# Shaping a minibinder against a clostridial lipoprotein

The target is a periplasmic or secreted lipoprotein from Clostridia, possibly a single domain of the full protein. Its binding site spans a set of strands, the neighboring loops and one side of a helix.

Target sequence: MSPRLPRVTGKEVIAALKRAGFVVVRDKSGSHKFLSHPEDATRYATVAVHSGKNIPVGTLNEILRTARLTPEEFKKLL

Starting binder, 81 residues: AFEAYLEEFARRFEEALEEQPPEDGEDDDEREAAILRLFSALHDAALRALETSGEDPERALREFARFIDRIQRLYMEYLPD

Structure prediction before any mutation:
């Protein structure tokens, strides 16, 4: 368990990503959201939404890597 | 070329998805985590290739975006519903 990343749900991650300027570009039946950043073509995210369940920390870490957000930037967006 | 390199990455991703059988009975979280680690690794490799590819950054960024779009579409088709 990483002390640098909070315990958050997929819904909370999506909200934080939207505050960082990401937009949902694809949605698979509400269960998976695919996001891109309109001002930076290298930034993407894929987020699984499982109601009431926190995203595993390792999964969150990979989401942030593809979004190119640091844990500190992410925490400010929660 | 950079474009051909990205096509090979996308093909490898598609093959990896096809080799993971769609099963209930295993922990879906572990399977999803493994796929995201693969996506993250391919995204990182593509970023490094982009940084070294060269001379037309606008075209390289378009091809990068096309690659990511393809990876996301492949993953969407893999997901059960």
């Amino acid at each position: 368990m990483s002390p640098r990343l909070p315990r958050v749900t997929g819904k909370e991650v999506i909200a934080a990503l939207k505050r960082a300027g990401f937009v949902v570009v694809r949605d698979k039946s509400g269960s998976h959201k695919f996001l891109s950043h309109p001002e930076d073509a290298t930034r993407y995210a894929t987020v699984a939404v499982h109601s009431g369940k926190n995203i595993p920390v390792g999964t969150l870490n990979e989401i942030l890597r593809t979004a190119r957000l640091t844990p500190e930037e992410f925490k400010k967006l929660l | 070329a950079f474009e051909a390199y990205l096509e090979e990455f996308a093909r490898r991703f598609e093959e990896a998805l096809e080799e993971q059988p769609p099963e209930d009975g295993e922990d879906d979280d572990e399977r999803e985590a493994a796929i995201l680690r693969l996506f993250s690794a391919l995204h990182d490799a593509a970023l490094r290739a982009l940084e070294t590819s060269g001379e037309d950054p606008e075209r390289a960024l378009r091809e990068f975006a096309r690659f990511i779009d393809r990876i996301q579409r492949l993953y969407m088709e893999y997901l059960p519903d």

The target's strands display aromatic F34 and Y44 along with T46, H32 and the basic R26 and K28. Its helix contributes T59, E62, R65 and T66, and its loops add A41, T42, H50 and K53. The binder meets this surface mainly with its second and third helices.

All structures and outcomes here are computed predictions, with no affinity measurements behind them. Each design is made from the current lead, the best binder so far, and compared with it. Substitutions are always in the binder.

## The strand face and its borders

The first design makes A65→I + Y75→N in helix 3. A65 only grazes target A41 and Y44, while Y75 rests on target F34 and T46. Provided both substitutions are present, the binder's hold is predicted to loosen greatly. No reliable complex emerges, so the starting binder stays the lead. Losing the tyrosine ring is a plausible cause, although this pair cannot separate the two changes.

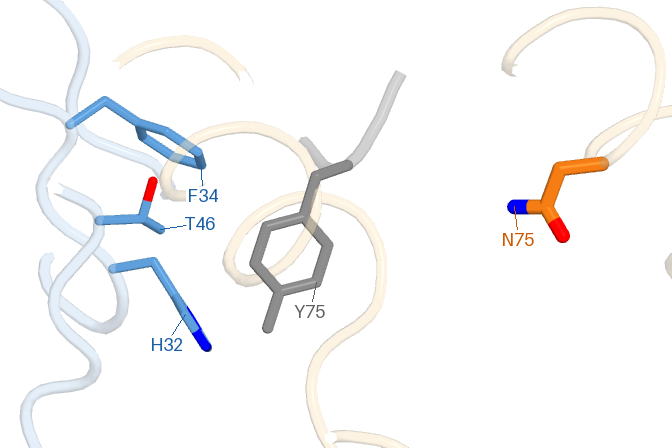
Y75→N laid onto the earlier pose near target H32, F34 and T46, with the old side chain gray, the new one orange and target residues blue. Dashes in these pictures mark polar contacts in a single prediction; the description keeps to bonds found in a majority of the models.

Next comes E32→W + H43→N + I68→H + P80→Y. Binder E32 hydrogen-bonds to target H32, and H43 bonds to the backbone of target T42 while touching T66. I68 lies against target Y44, and P80 brushes target K28. Carrying these substitutions, the binder is expected to attach far less firmly. Its placement is too uncertain to show which change is responsible.

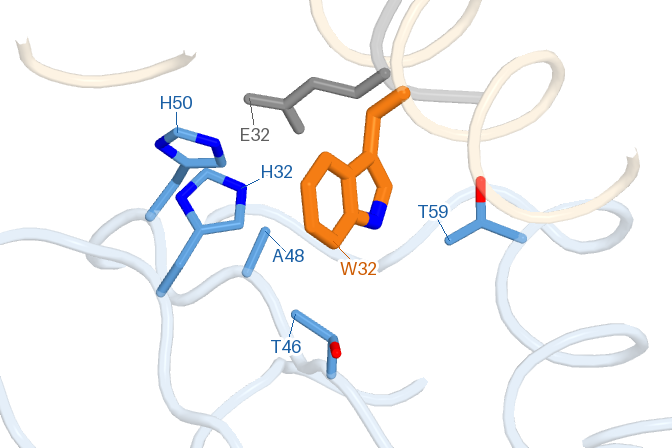
E32→W among target H32, T46, A48, H50 and T59.

H43→V alone replaces the helix 2 histidine that reaches target T42 and T66. In the computation, this substitution strengthens binding, and it enters the current lead. Valine settles against target Y44, while binder F39 and I68 pick up target F34. A compact nonpolar side chain probably suits this aromatic patch well enough to outweigh the lost hydrogen bond.

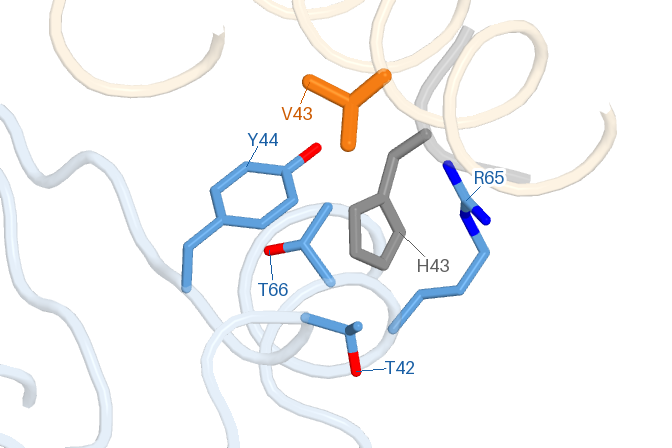
H43→V with target T42, Y44, R65 and T66.

One helical turn along, L47→I changes a residue that leans on target T42. Judged against the current lead, it confers improved predicted binding and is kept. Isoleucine still touches T42, and elsewhere binder R37 gains a salt bridge to target E62 while F39 reaches target T46. The two side chains are isomers, so branching closer to the backbone may seat the helix better.

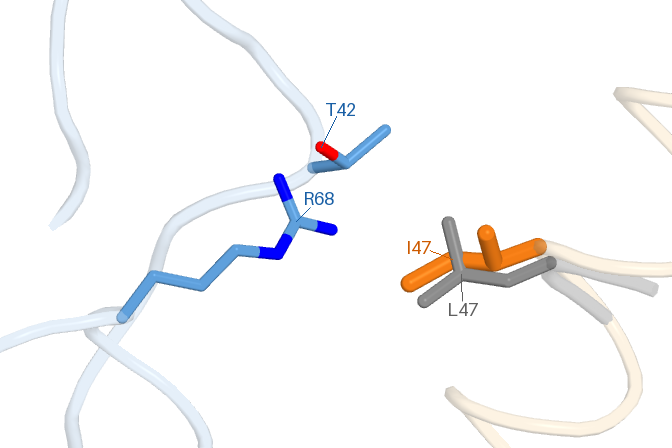
L47→I beside target T42 and R68.

The binder is next altered by E32→P, at a glutamate that now hydrogen-bonds to target H50. Its modelled grip is thereby loosened sharply. Proline makes no lasting target contact, and the bridge from binder R37 to target E62 disappears. Lacking a backbone amide hydrogen, proline may also disturb this end of helix 2.

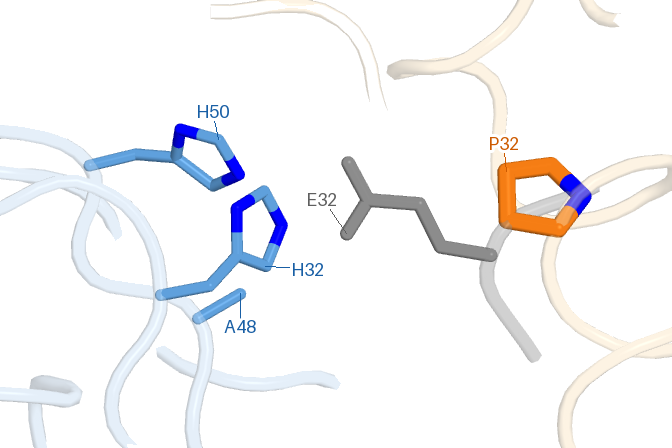
E32→P near target H32, A48 and H50.

## Contacts along the binder's two helices

In A4→R + D27→T + Q72→D + Y75→H, the first two positions have no steady contact with the target. Q72 hydrogen-bonds to target R26 and touches F34, and Y75 now hydrogen-bonds to target T46. With this set present, the predicted hold becomes much looser. D72 forms a salt bridge with target R26, but H75 has no stable partner and binder F39 leaves target T46. A new charge pair does not guarantee a better interface.

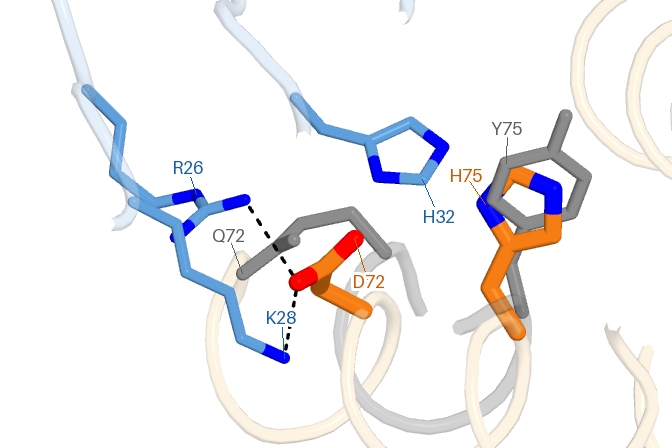
Q72→D + Y75→H, with the old binder laid onto the new pose, near target R26, K28 and H32.

L36→Y + L79→K replaces two leucines. L36 touches target E62, and L79 lies against target H32 while making a backbone hydrogen bond with target K28. Carrying the pair, the binder is predicted to attach much less firmly. Y36 reaches target T46, E62, I63 and T66, but K79 disengages, the binder shifts, and its F39 leaves target F34 and Y44. The bulky tyrosine may win its contacts by displacing its neighbors.

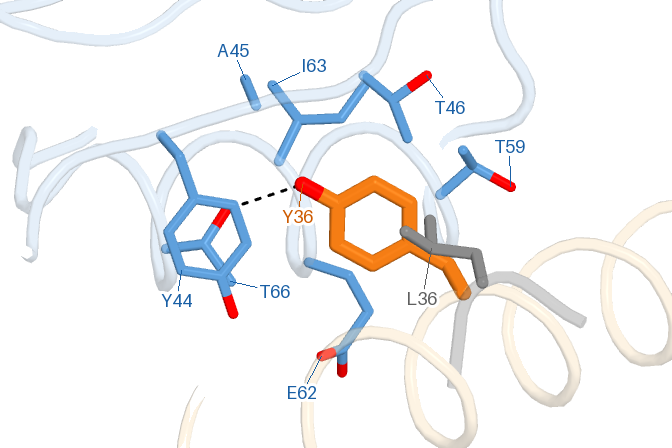
L36→Y among target Y44, T46, E62, I63 and T66.

The following design is I47→L + R70→L + R73→Y + M76→F. I47 touches target T42, R70 has no regular partner, R73 sits near the like charge of target R26, and M76 spreads over target R26, K28, H32, K33 and F34. The calculation predicts greatly weakened binding. Y73 swaps the repulsion for a hydrogen bond, but F76 misses target F34, and binder F39 loses target F34 and Y44. Lost packing, together with the reversal at position 47, probably outweighs any electrostatic relief.

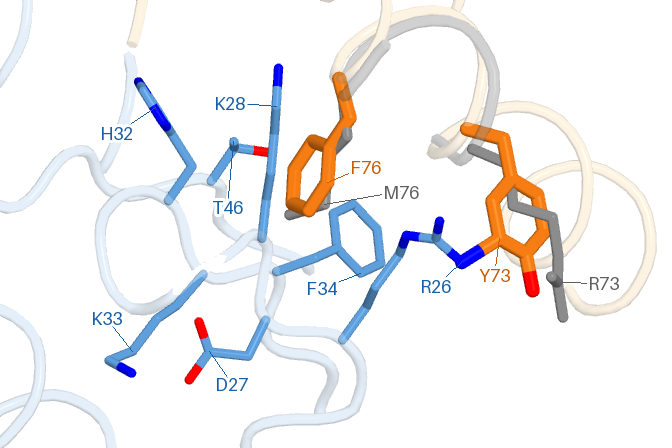
M76→F + R73→Y with target R26, K28, H32, K33 and F34.

Y75→N now appears alone, replacing the ring that covers and hydrogen-bonds to target T46. Against the current lead, it confers greatly diminished predicted binding. No dependable bound arrangement is found. Asparagine can form hydrogen bonds, but it probably lacks the reach and flat surface needed here.

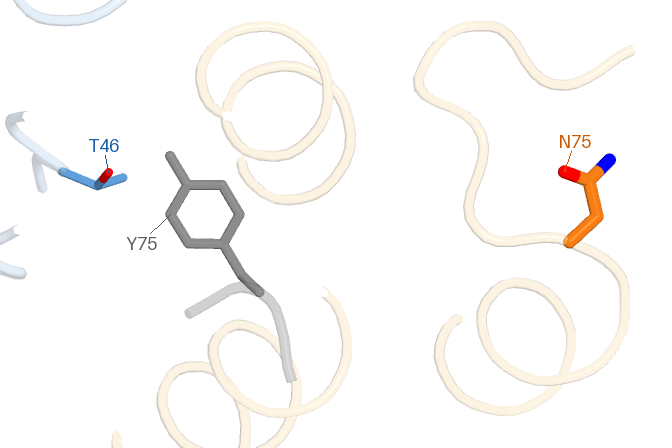
Y75→N laid onto the earlier pose beside target T46.

V43→L lengthens the side chain facing target Y44. The computed grip is thereby loosened severely. Leucine still meets Y44, yet binder F39 loses its packing on target T46, Y75 loses its hydrogen bond there, and R37 loses its bridge to target E62. Being nonpolar is apparently not enough, and the extra carbon may prop the helix away from the surface.

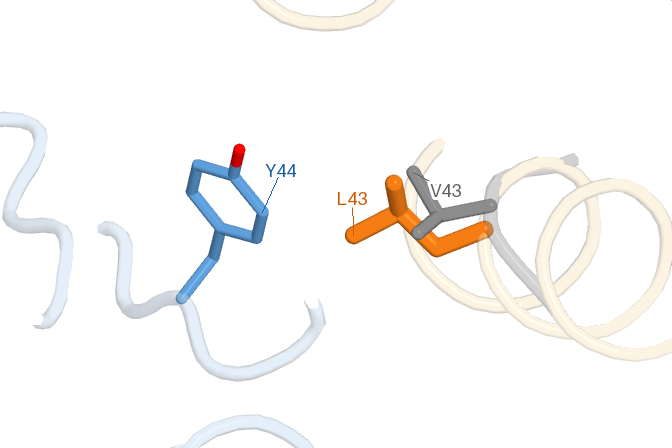
V43→L beside target Y44.

## The target's loops

D29→N + A33→S + I47→L + P80→Y changes several edges of the interface. D29 forms a salt bridge with target K53 and touches P56, while A33 skims target T59. I47 meets target T42, and P80 engages target H32 through packing and a backbone hydrogen bond. Provided all four are present, the hold is expected to slacken greatly. The binder cannot be placed with confidence, though the lost charge and the return to leucine are reasonable suspects.

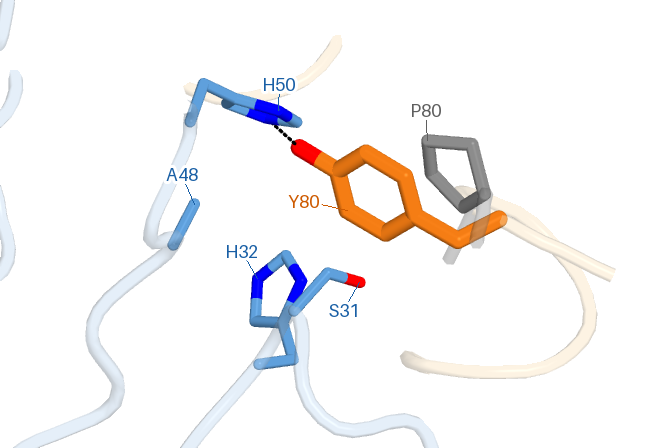
P80→Y near target S31, H32, A48 and H50.

I47→R puts a long, positive side chain where isoleucine meets target T42. Carrying it, the binder attaches far less firmly in the prediction. Arginine gives up T42 and lies close to target R68, while binder F39 and I68 come off target F34. Repulsion between the two arginines is a likely cause.

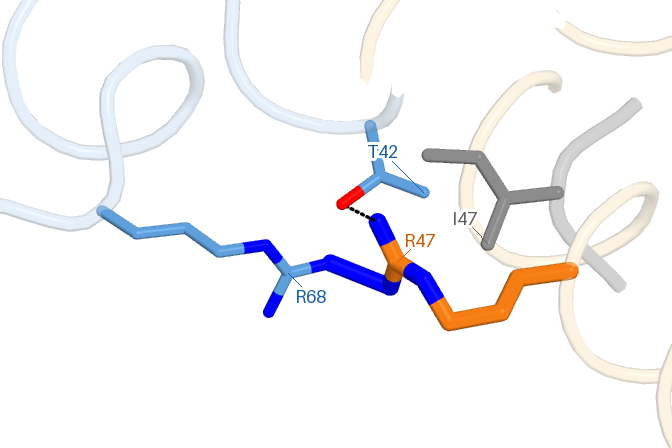
I47→R with target T42 and R68.

F64→N replaces a helix 3 ring that also rests on target T42. This substitution is predicted to weaken binding markedly. Asparagine finds no steady partner, and binder F39 loses target F34 and Y44. The phenylalanine may both cover the target's loop and brace the nearby packing.

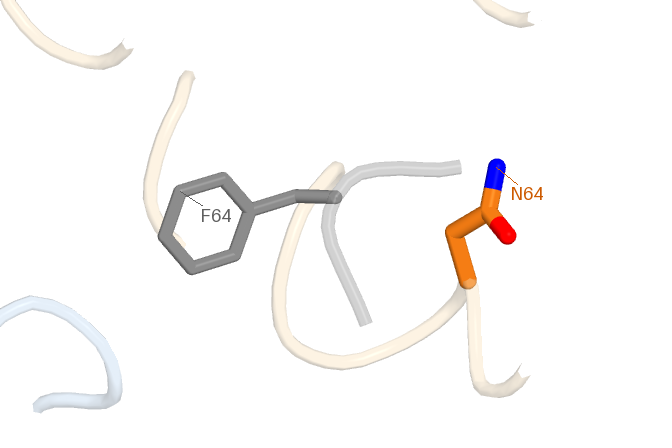
F64→N, with the old binder laid onto the new pose and no target residue near enough to draw.

## The surface from target H32 to Y44

The current lead, still the starting binder with H43→V + L47→I, receives E32→F + I68→M + Q72→S + E77→A. E32 hydrogen-bonds to target H50, I68 touches target F34, Q72 engages target R26 and F34, and E77 scarcely reaches target K28. Judged against that lead, the set confers improved predicted binding, and all four substitutions carry forward.

Binder F32 now lies across target H32, T46, V47, A48 and T59. M68 meets target Y44, S72 preserves the hydrogen bond to target R26, and A77 makes a backbone hydrogen bond with target K28. The broad surface covered by phenylalanine is an attractive explanation, but the credit belongs to the group.

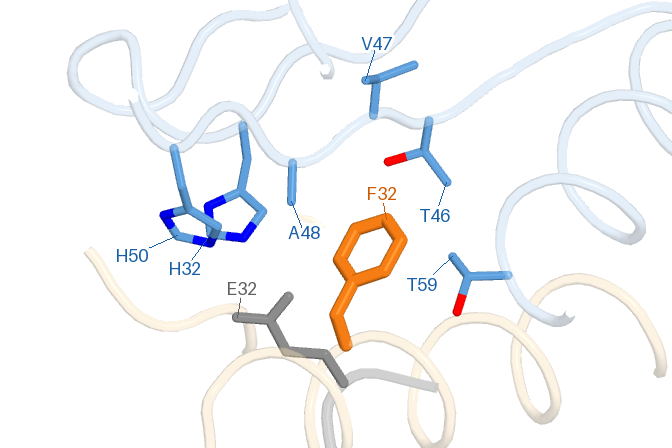
E32→F among target H32, T46, V47, A48, H50 and T59.

The binder is then altered by A1→S + A4→R + F39→L + A65→E. A1 and A4 make no regular target contact, F39 rests on target F34 and Y44, and A65 grazes target A41. The modelled grip is thereby tightened, and this design becomes the current lead. L39 retains only target Y44, and E65 makes fuller contact with target A41. Position 39 evidently can do without a ring, though these modest changes do not clearly explain the gain.

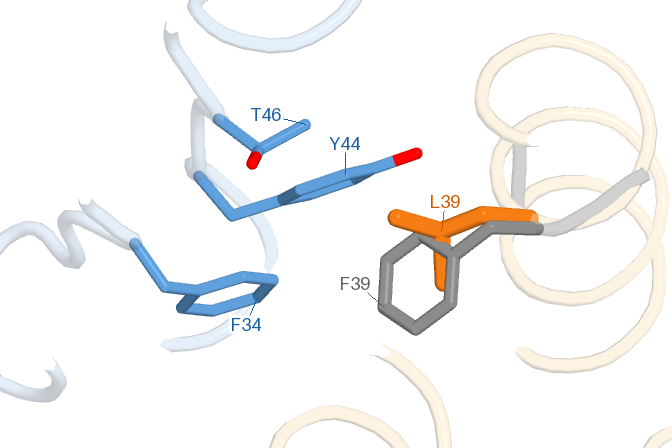
F39→L with target F34, Y44 and T46.

Y75→D introduces an acid where tyrosine covers target F34 and T46 and hydrogen-bonds to the latter. With this substitution present, the predicted hold loosens, and the lead is unchanged. Aspartate keeps no steady contact, and binder P80 stops packing against target H32. Like asparagine, it is probably too short and polar for this patch.

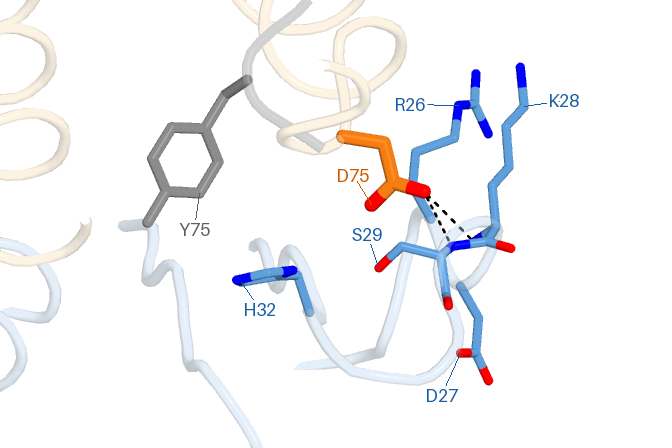
Y75→D, with the old binder laid onto the new pose, near target R26, D27, K28, S29 and H32.

In D29→E + L39→S + V43→K + L79→M, the outgoing D29 pairs with target K53, L39 and V43 both touch target Y44, and L79 engages target K28 and H32. Carrying these changes, the binder is expected to attach far less firmly. No trustworthy pose results. Placing a polar and a charged residue in the nonpolar cover of target Y44 is a plausible cause, but neither is tested alone.

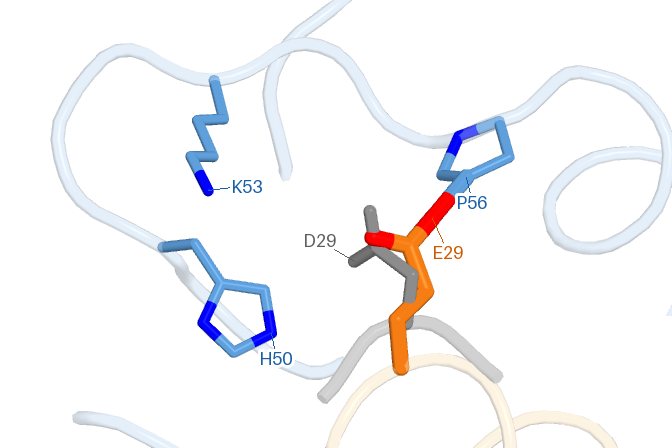
D29→E near target H50, K53 and P56.

F9→E + Y75→H combines a helix 1 position that has no steady target contact with the tyrosine on target F34 and T46. In the computation, the pair strengthens binding and joins the current lead. H75 preserves both contacts and the hydrogen bond to T46, while E9 stays off the target. Binder L36 moves from target E62 to T46, S40 gains a hydrogen bond to target R65, and P80 gains a backbone bond with target S31.

Histidine, like tyrosine, offers a flat ring with a polar group, which may explain why it fits. Its earlier loss of contact in the set containing Q72→D suggests that its surroundings matter, and either substitution could supply the present gain.

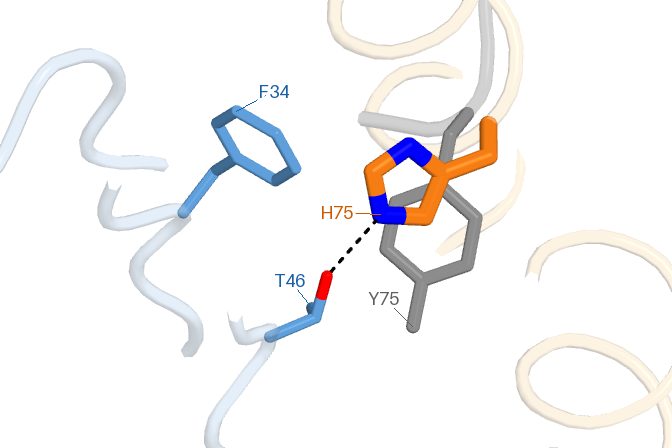
Y75→H beside target F34 and T46.

Another design makes F32→I + L61→F + F64→Y + L79→P. Binder F32 covers the patch around target V47 and A48, and L61 brushes target A41. F64 sits on target A41 and T42, and L79 holds target K28 and H32. Compared with the current lead, the set confers greatly diminished predicted binding and is dropped. There is no reliable complex to inspect, though a smaller side chain at position 32 or a constrained backbone at 79 could each contribute.

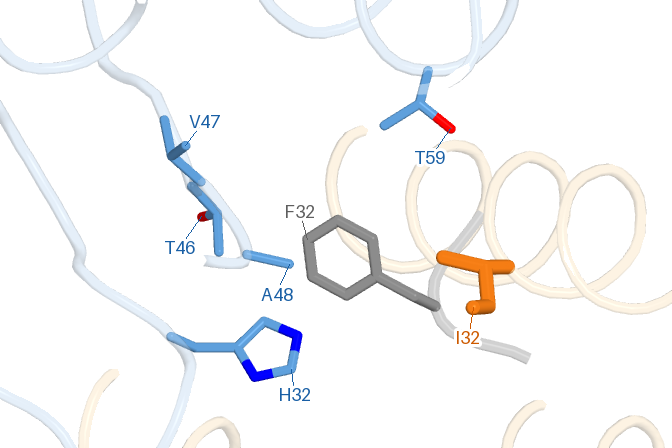
F32→I among target H32, T46, V47, A48 and T59.

## The interface as a whole

The best design overall is the lead established by F9→E + Y75→H, and it is predicted to bind far better than the starting binder. In full, it carries A1→S + A4→R + F9→E + E32→F + F39→L + H43→V + L47→I + A65→E + I68→M + Q72→S + Y75→H + E77→A.

Final binder: SFERYLEEEARRFEEALEEQPPEDGEDDDERFAAILRLLSALVDAAIRALETSGEDPERALREFERFMDRISRLHMAYLPD

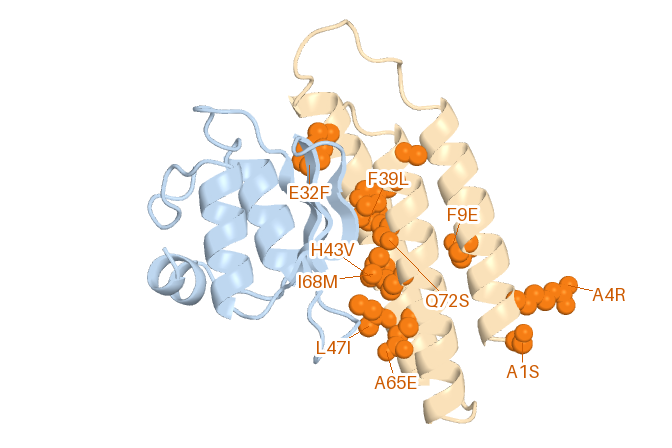
The final complex, with the target pale blue, the binder pale orange and side chains that differ from the start shown as orange spheres.

The predictions favor a closely fitted nonpolar center over target Y44 and T42. Single substitutions give the clearest support to compact, beta-branched residues in binder helix 2, valine at 43 and isoleucine at 47, and to keeping phenylalanine at 64. Binder L39 and M68 complete the cover of target Y44. Binder position 75 favors a ring that can hydrogen-bond to target T46, either tyrosine or, in a suitable setting, histidine. Phenylalanine at binder position 32 adds broad packing, although it arrives only as part of a group.

Around this center, the favored design pairs binder D29, D44 and D69 with target K53, R65 and R26, respectively. Binder M76 lies across the target's strands, and the backbone contacts of the binder's tail secure target K28, S31 and H32.

In the binder, the predictions disfavor proline at 32, the longer leucine at 43, arginine at 47, asparagine at 64, and asparagine or aspartate at 75. Replacing L79 also warrants caution, though it is never tested alone. More generally, they disfavor a new salt bridge or hydrogen bond that comes at the cost of packing on target F34, Y44 and T46.